Researcher: The target is the zebrafish E3 ubiquitin-protein ligase MYLIP-A: MLCHVTRPDAVVMEIEVDAKANGEDCLNKVCRKLGIIEVDYFGLQFSGSKGENLWLNLRNRISQQMDNLTPCRLRLRVKFFVEPHLILQEQTRHLFFMHVKEDLHRGHLRMCSEQAQELSALLAQAEFGDYNQNTAKYWYTELCGSEPNQTTINSIIAKHKALEGLSQASVEYQALQLVSSLEHYGVEWHWARDAEAQRLAIGVGPEGIAICRDDFSLVNRISYPIIQIATQSGKSVYLTVTKESSDSVVLLFKLISNRAASGLYRAITETHAFYRCDT

The starting nanobody, numbered sequentially along its chain, is: EVKLVESGGGLVQPGGSLRLSCAASGFTFSATTMSWYRQTPGKQRDLVADIDSKGSTKYADSVKGRFTISRDNTKNTVYLQMNSLKPEDTAVYYCTTDWHRWTFDEGTQTYYWGQGTQVTVSS

The two are predicted to dock like this:
Amino acid sequence: MLCHVTRPDAVVMEIEVDAKANGEDCLNKVCRKLGIIEVDYFGLQFSGSKGENLWLNLRNRISQQMDNLTPCRLRLRVKFFVEPHLILQEQTRHLFFMHVKEDLHRGHLRMCSEQAQELSALLAQAEFGDYNQNTAKYWYTELCGSEPNQTTINSIIAKHKALEGLSQASVEYQALQLVSSLEHYGVEWHWARDAEAQRLAIGVGPEGIAICRDDFSLVNRISYPIIQIATQSGKSVYLTVTKESSDSVVLLFKLISNRAASGLYRAITETHAFYRCDT
Amino acid sequence: EVKLVESGGGLVQPGGSLRLSCAASGFTFSATTMSWYRQTPGKQRDLVADIDSKGSTKYADSVKGRFTISRDNTKNTVYLQMNSLKPEDTAVYYCTTDWHRWTFDEGTQTYYWGQGTQVTVSS
């Protein structure tokens, strides 16, 4: 069975696995080819028939999870984020950086203008190298998505000049340190609807669950200690949550498919299990 | 307490028929997918058939046309009608549900299976 595995930097790897291979077999081969020993941070994603973004279950056969096996199309992604100082390998940090760069492009991380200017300088140094007066304006426009005003450009220039001579690896690490302090670092987003069919964005992170409107404005935040039970069947995920009064309330999330609901359920339970072991 | 109790297994000659039943309790049966699996010694459990909450069914290729899964939501029971039985159908048959849970204070994932019923097809 041939798998096309796309890296976070968009490079496609061809991976041959047994026809009865589990997801773990493919992930281990990918990580071995990349020289990654820190396998536990990573997973493989695929697209469902309704456009779902799904994690391959590592303990189950690939052939039983995928709709199309000729070729099997997978994406290598960071599944569990940790503080950058805990990452041992430079290649692992690079993959974390590329994943985070994509999340910033998609607007999933919020920061103040000072942090955004600092990050823009770090990204420019990592991507293009030392400050160059002739081309820097093109770099900052590309990174920002539109031409910044002159005050913003001047701030980025000053920060970029201060990075002169730093290696790509060094500035990628500094970028991860900055991003790791942001509110939504390590948060995985899922689209759902509540009992009234209102669209929600559900953020699953190291400390708990953020319930947001479709514009990502916060409605509620639920830490893992106040969650008693998660259940799933069909397209529905249920959370039993303890209120301040010691009473319980059940929250309902309905997703577009059984696979999407299983995806949210697994995100919650696997994230809780991962970060529980760190404490 | 979630319970799944299979019945209806036994010894039968090739070409014979059996009807398996699985009585379910402790969860909302009508909202779930119910499945039959079978296991021969030394092998993993294999899917035989499933039926979703809307009555849509799936079958393993080896049993299509011979086996029929059905459900009665008023009795919280799923059935497997097995016709034209072959020696290759000899296995322990298990009932299961897609209803499952995670308990946060223990960090425990729970899936629910019946204890199984033996089906033996021999001359």

Modeller: All structures and binding effects discussed here are computed predictions, not experimental measurements.

Researcher: In the binder's CDR3, R101 rests against target I229 and T231, and its backbone hydrogen-bonds to target Y265. Is the target predicted to be bound less tightly after R101W?

Modeller: Yes, far less tightly, so the starting design remains the incumbent. The mutant has no reliable placement on the target. A broad, rigid indole may not fit where a flexible chain lies.

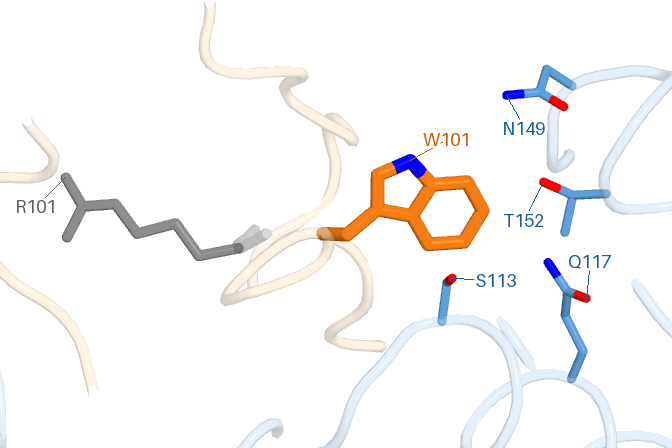
R101W is shown with the old binder laid onto the new pose, the old side chain gray, the new one orange, and target S113, Q117, N149 and T152 blue. Each close-up shows one of several predicted models, with close polar atoms joined by dashes; only those that persist from model to model count as bonds in the text.

Researcher: Binder A31, in CDR1, only grazes target S233. True or false: A31S strengthens predicted binding.

Modeller: False; predicted binding gets much weaker, and the edit is dropped. The pose is uncertain, and alanine's marginal contact does not explain so large a loss.

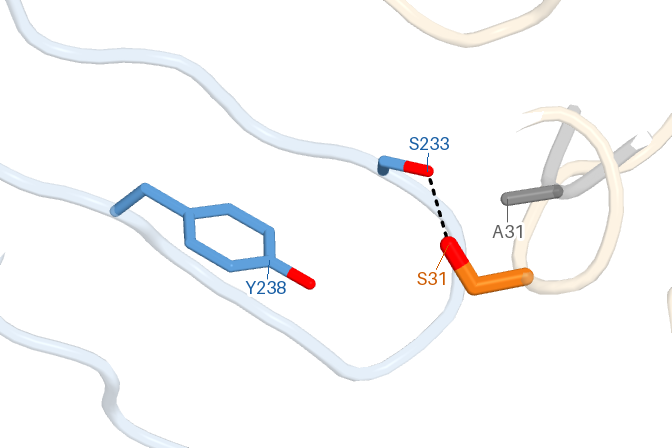
A31S is shown with target S233 and Y238.

Researcher: At that same alanine beside target S233, is the modelled effect of A31D on affinity positive, negative, or null?

Modeller: Positive, and this mutant becomes the incumbent. The backbone of D31 hydrogen-bonds to target S233. That bond does not use the carboxylate, so aspartate may help indirectly, through loop position or charge.

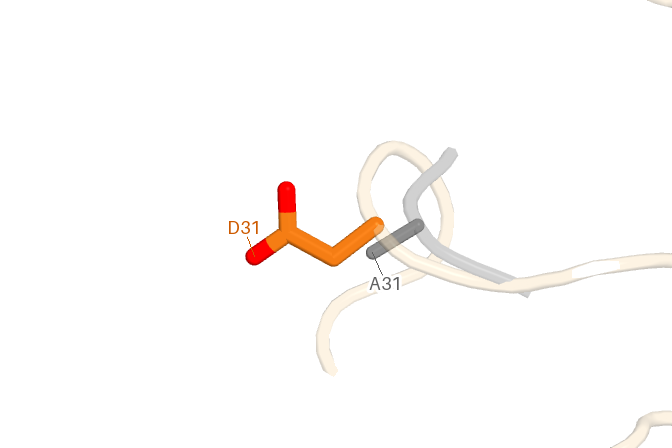
A31D is shown with no target residue near enough to draw.

Researcher: Binder Q109, in CDR3, lies against target Y265 and hydrogen-bonds to it. Give me a call on Q109M: keep, cut, or indifferent?

Modeller: Cut; predicted binding worsens sharply, with no dependable pose. Methionine is similar in length but lacks the amide, which suggests that a polar tip matters beside this tyrosine.

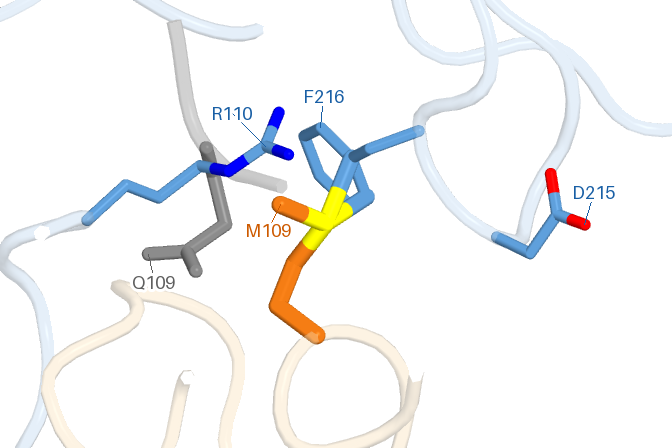
Q109M is shown with the old binder laid onto the new pose, alongside target R110, D215 and F216.

Researcher: The incumbent's D31 has its backbone bond to target S233. Is the interaction likely to be reinforced by D31Y?

Modeller: No, likely undermined, and severely, so D31 stays. No trustworthy pose emerges. The bulky ring or the loss of negative charge could be responsible.

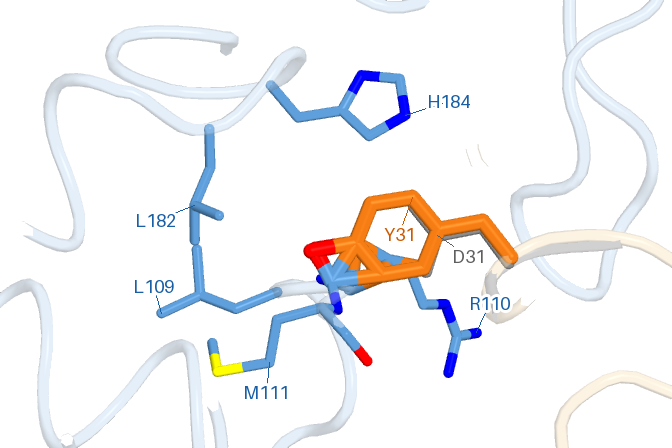
D31Y is shown with the old binder laid onto the new pose, alongside target L109, R110, M111, L182 and H184.

Researcher: Binder D98, in CDR3, sits against target S233 and hydrogen-bonds to it and to the backbone of target G234. Should we expect looser binding after D98N?

Modeller: No, predicted binding is about equally tight, and the incumbent stands. N98 makes no stable contact, and binder H100 loses its hydrogen bonds to target Q232. However, binder D31 gains a hydrogen bond to target S233 and settles against S233 and G234, which may compensate.

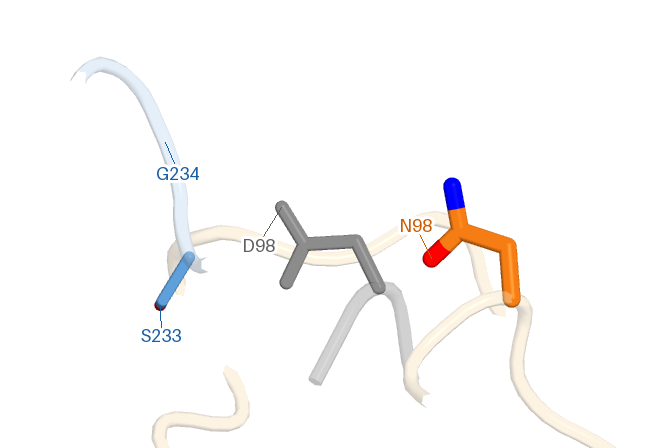
D98N is shown with target S233 and G234.

Researcher: Back to binder Q109, with its packing and hydrogen bond to target Y265. True or false: Q109E strengthens modelled binding.

Modeller: True, modelled binding improves, making this the incumbent. E109 keeps both interactions and adds a salt bridge to target R266. That charge pairing probably outweighs the losses elsewhere: binder R101's backbone bond to target Y265, and binder W102's bond to target H272 and contact with A273.

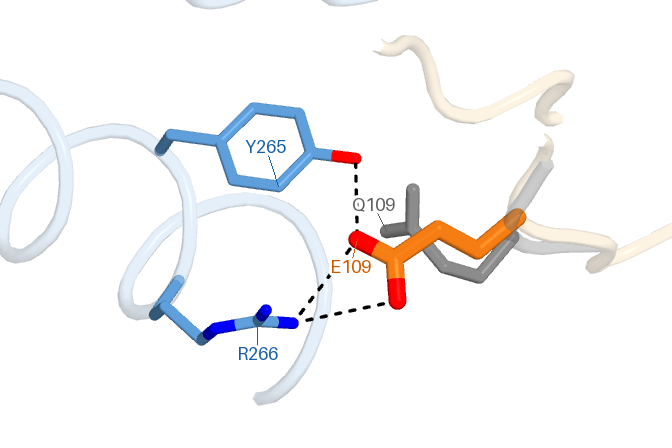
Q109E is shown with target Y265 and R266.

Researcher: Binder W102, in CDR3, leans on target Y265 and T269, while its backbone bonds to Y265 and to the backbone of target A230. Keep, cut, or indifferent on W102S?

Modeller: Cut; computed binding is far worse, and the binder cannot be placed with confidence. Serine can still offer backbone bonds, but is probably too small and polar to cover this patch of target helix.

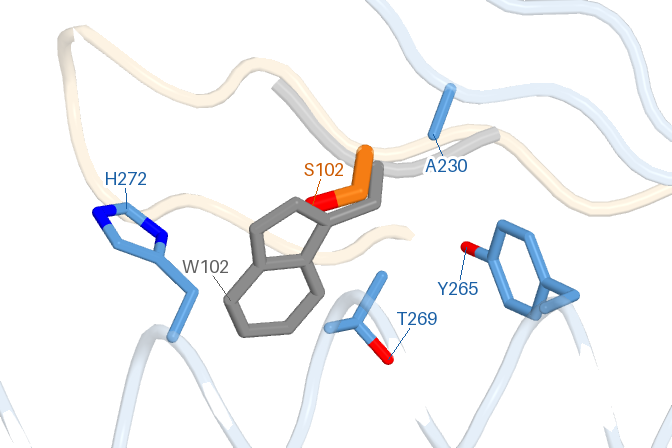
W102S is shown with target A230, Y265, T269 and H272.

Researcher: Binder D98 bonds to target S233 and G234, and binder E109 engages target Y265 and R266. Is the predicted effect of D98T+E109D positive, negative, or null?

Modeller: Strongly negative, so neither is kept. T98 has no lasting contact. D109 still hydrogen-bonds to target Y265 but loses the packing and salt bridge, plausibly because it is shorter. Binder H100 loses backbone pairing with target Q232, and binder W99 leaves target S233. New hydrogen bonds from binder D31, H100 and W102 apparently fail to compensate. Neither edit can be blamed alone.

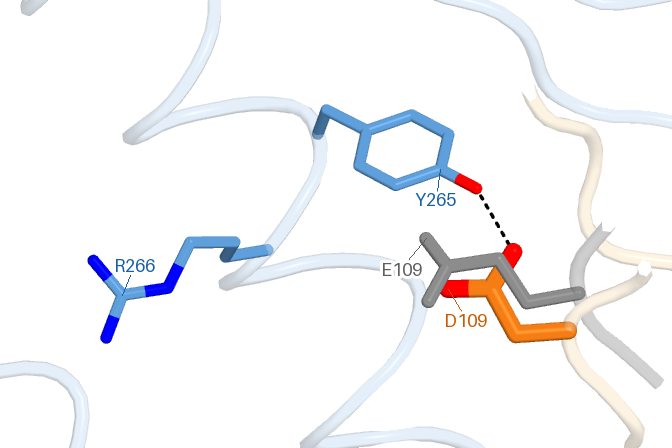
E109D is shown with target Y265 and R266.

Researcher: Binder T32, in CDR1, just brushes target S233, and binder W102 covers target Y265 and T269. Is T32S+W102F likely to reinforce the interaction?

Modeller: Yes, likely reinforced, though slightly, and both edits enter the incumbent. S32 remains a glancing contact, and F102 preserves tryptophan's packing and backbone bonds. The smaller ring seems sufficient, but the contacts reveal neither why the pair helps nor which edit is responsible.

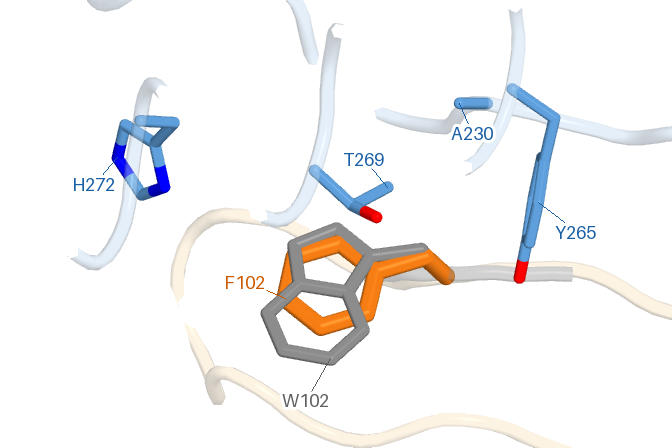
W102F is shown with target A230, Y265, T269 and H272.

Researcher: Binder F102 now lies on target Y265 and T269. Will the target be held less tightly after F102L?

Modeller: Yes, far less tightly in the prediction, so F102 stays. There is no convincing pose to interpret. Leucine is hydrophobic too, so its particular shape may be at fault.

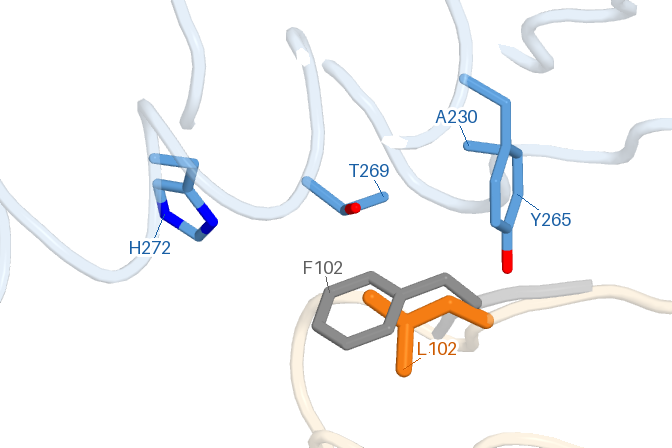
F102L is shown with target A230, Y265, T269 and H272.

Researcher: Binder K54, in CDR2, sits near another positive charge, target K235. True or false: K54D strengthens predicted binding.

Modeller: True, predicted binding improves slightly, and the mutant takes over as incumbent. D54 forms no persistent contact, so relief of charge repulsion is a likelier reason than a new salt bridge.

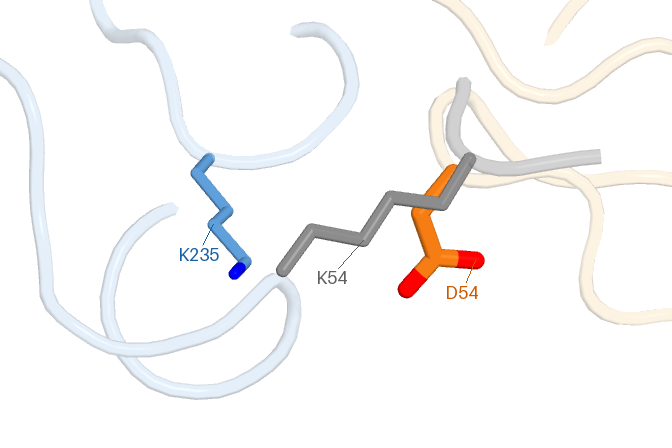
K54D is shown with target K235.

Researcher: In this incumbent, F102 pairs backbones with target A230 and rests on target Y265 and T269. Is the computed effect of F102I positive, negative, or null?

Modeller: About null, so F102 is retained. I102 keeps those contacts. Binder S32 gains a hydrogen bond to target S233, as do binder T33 and D52 to target N258. Meanwhile, binder W99 and F104 lose contact with target Y238 and I229, respectively. A ring appears dispensable, though the contacts do not explain why isoleucine is tolerated and leucine is not.

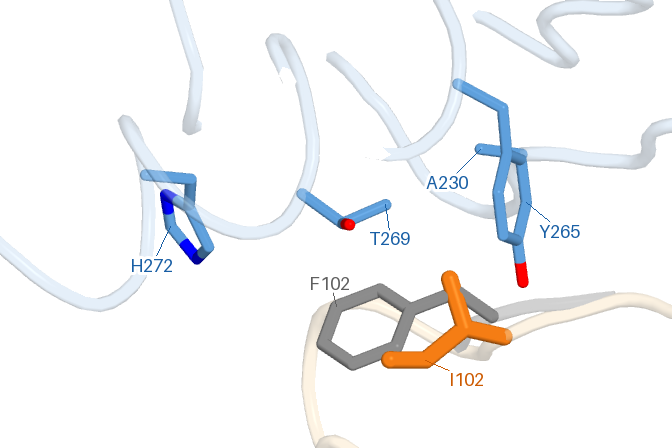
F102I is shown with target A230, Y265, T269 and H272.

Researcher: F102Y adds a hydroxyl to that same ring over target Y265 and T269. What is your call: keep, cut, or indifferent?

Modeller: Indifferent; predicted binding is flat, and the incumbent holds. Y102 keeps the existing contacts, adds a backbone bond to target Y265, and both touches and hydrogen-bonds to target H272. Binder T33 and F104 also gain contacts. Against that, salt bridges from binder D31 to target K254 and binder E109 to target R266 disappear, as does binder Y111's bond to R266. The changes may cancel out.

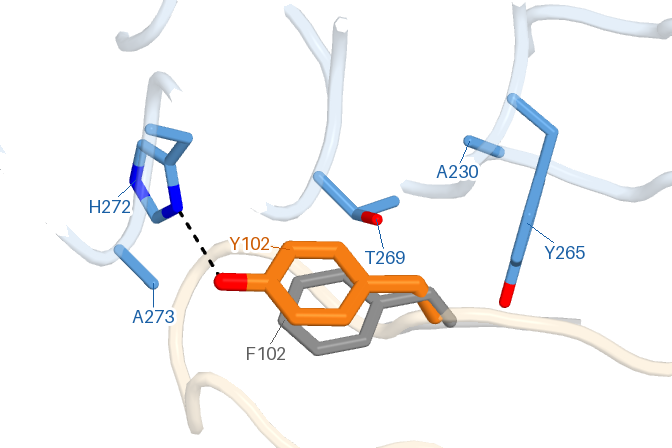
F102Y is shown with target A230, Y265, T269, H272 and A273.

Researcher: Binder R101 still lies along target I229 and T231. Is the interaction likely to be reinforced by R101M?

Modeller: No, likely left as is, so R101 remains. M101 touches the same residues, although binder D31 loses its salt bridge to target K254. This suggests that a slender, flexible chain matters more here than a positive charge.

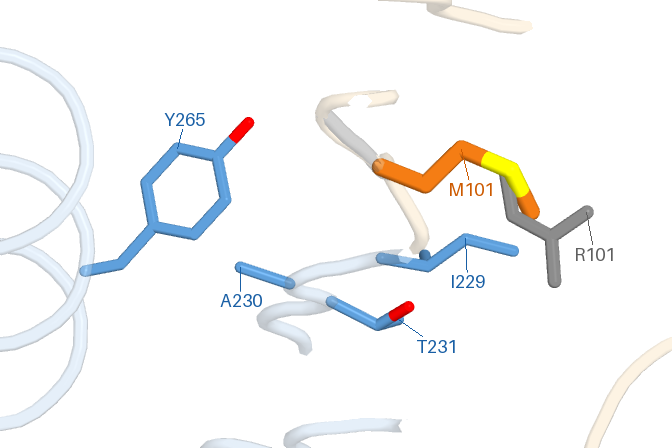
R101M is shown with target I229, A230, T231 and Y265.

Researcher: Which design ranks highest overall?

Modeller: The one carrying A31D+T32S+K54D+W102F+Q109E, which has a confidently modelled interface and is predicted to bind far better than the start: EVKLVESGGGLVQPGGSLRLSCAASGFTFSDSTMSWYRQTPGKQRDLVADIDSDGSTKYADSVKGRFTISRDNTKNTVYLQMNSLKPEDTAVYYCTTDWHRFTFDEGTETYYWGQGTQVTVSS

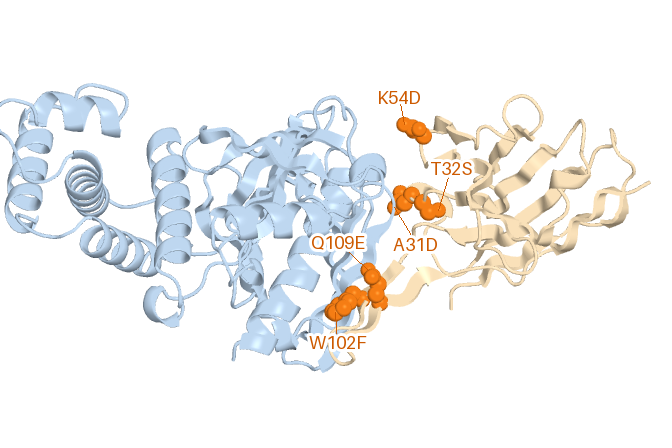
The whole final complex is shown with the target pale blue, the binder pale orange, and side chains that differ from the start as orange spheres.

Researcher: What does this target want from a binder?

Modeller: The predictions favor a CDR3 that runs along the target's strand, with binder H100, F102 and F104 pairing backbones with target Q232, A230 and Q228. Their side chains reach the neighboring target helix at Y265, T269, I268 and H272. Binder D98 and W99 extend the interface around target S233, though asparagine is tolerated at 98.

On the binder, they favor a flexible arginine or methionine at 101, and phenylalanine, tyrosine or isoleucine at 102, where tryptophan also serves. Acidic residues suit the target's nearby positive charges. In the final model, binder E109 pairs with target R266, binder D31 pairs with target K254 and bonds to target Y238, and binder D54 probably avoids repulsion from target K235.

The predictions disfavor tryptophan at 101, serine or leucine at 102, serine or tyrosine at 31, methionine at 109, and the combination D98T+E109D.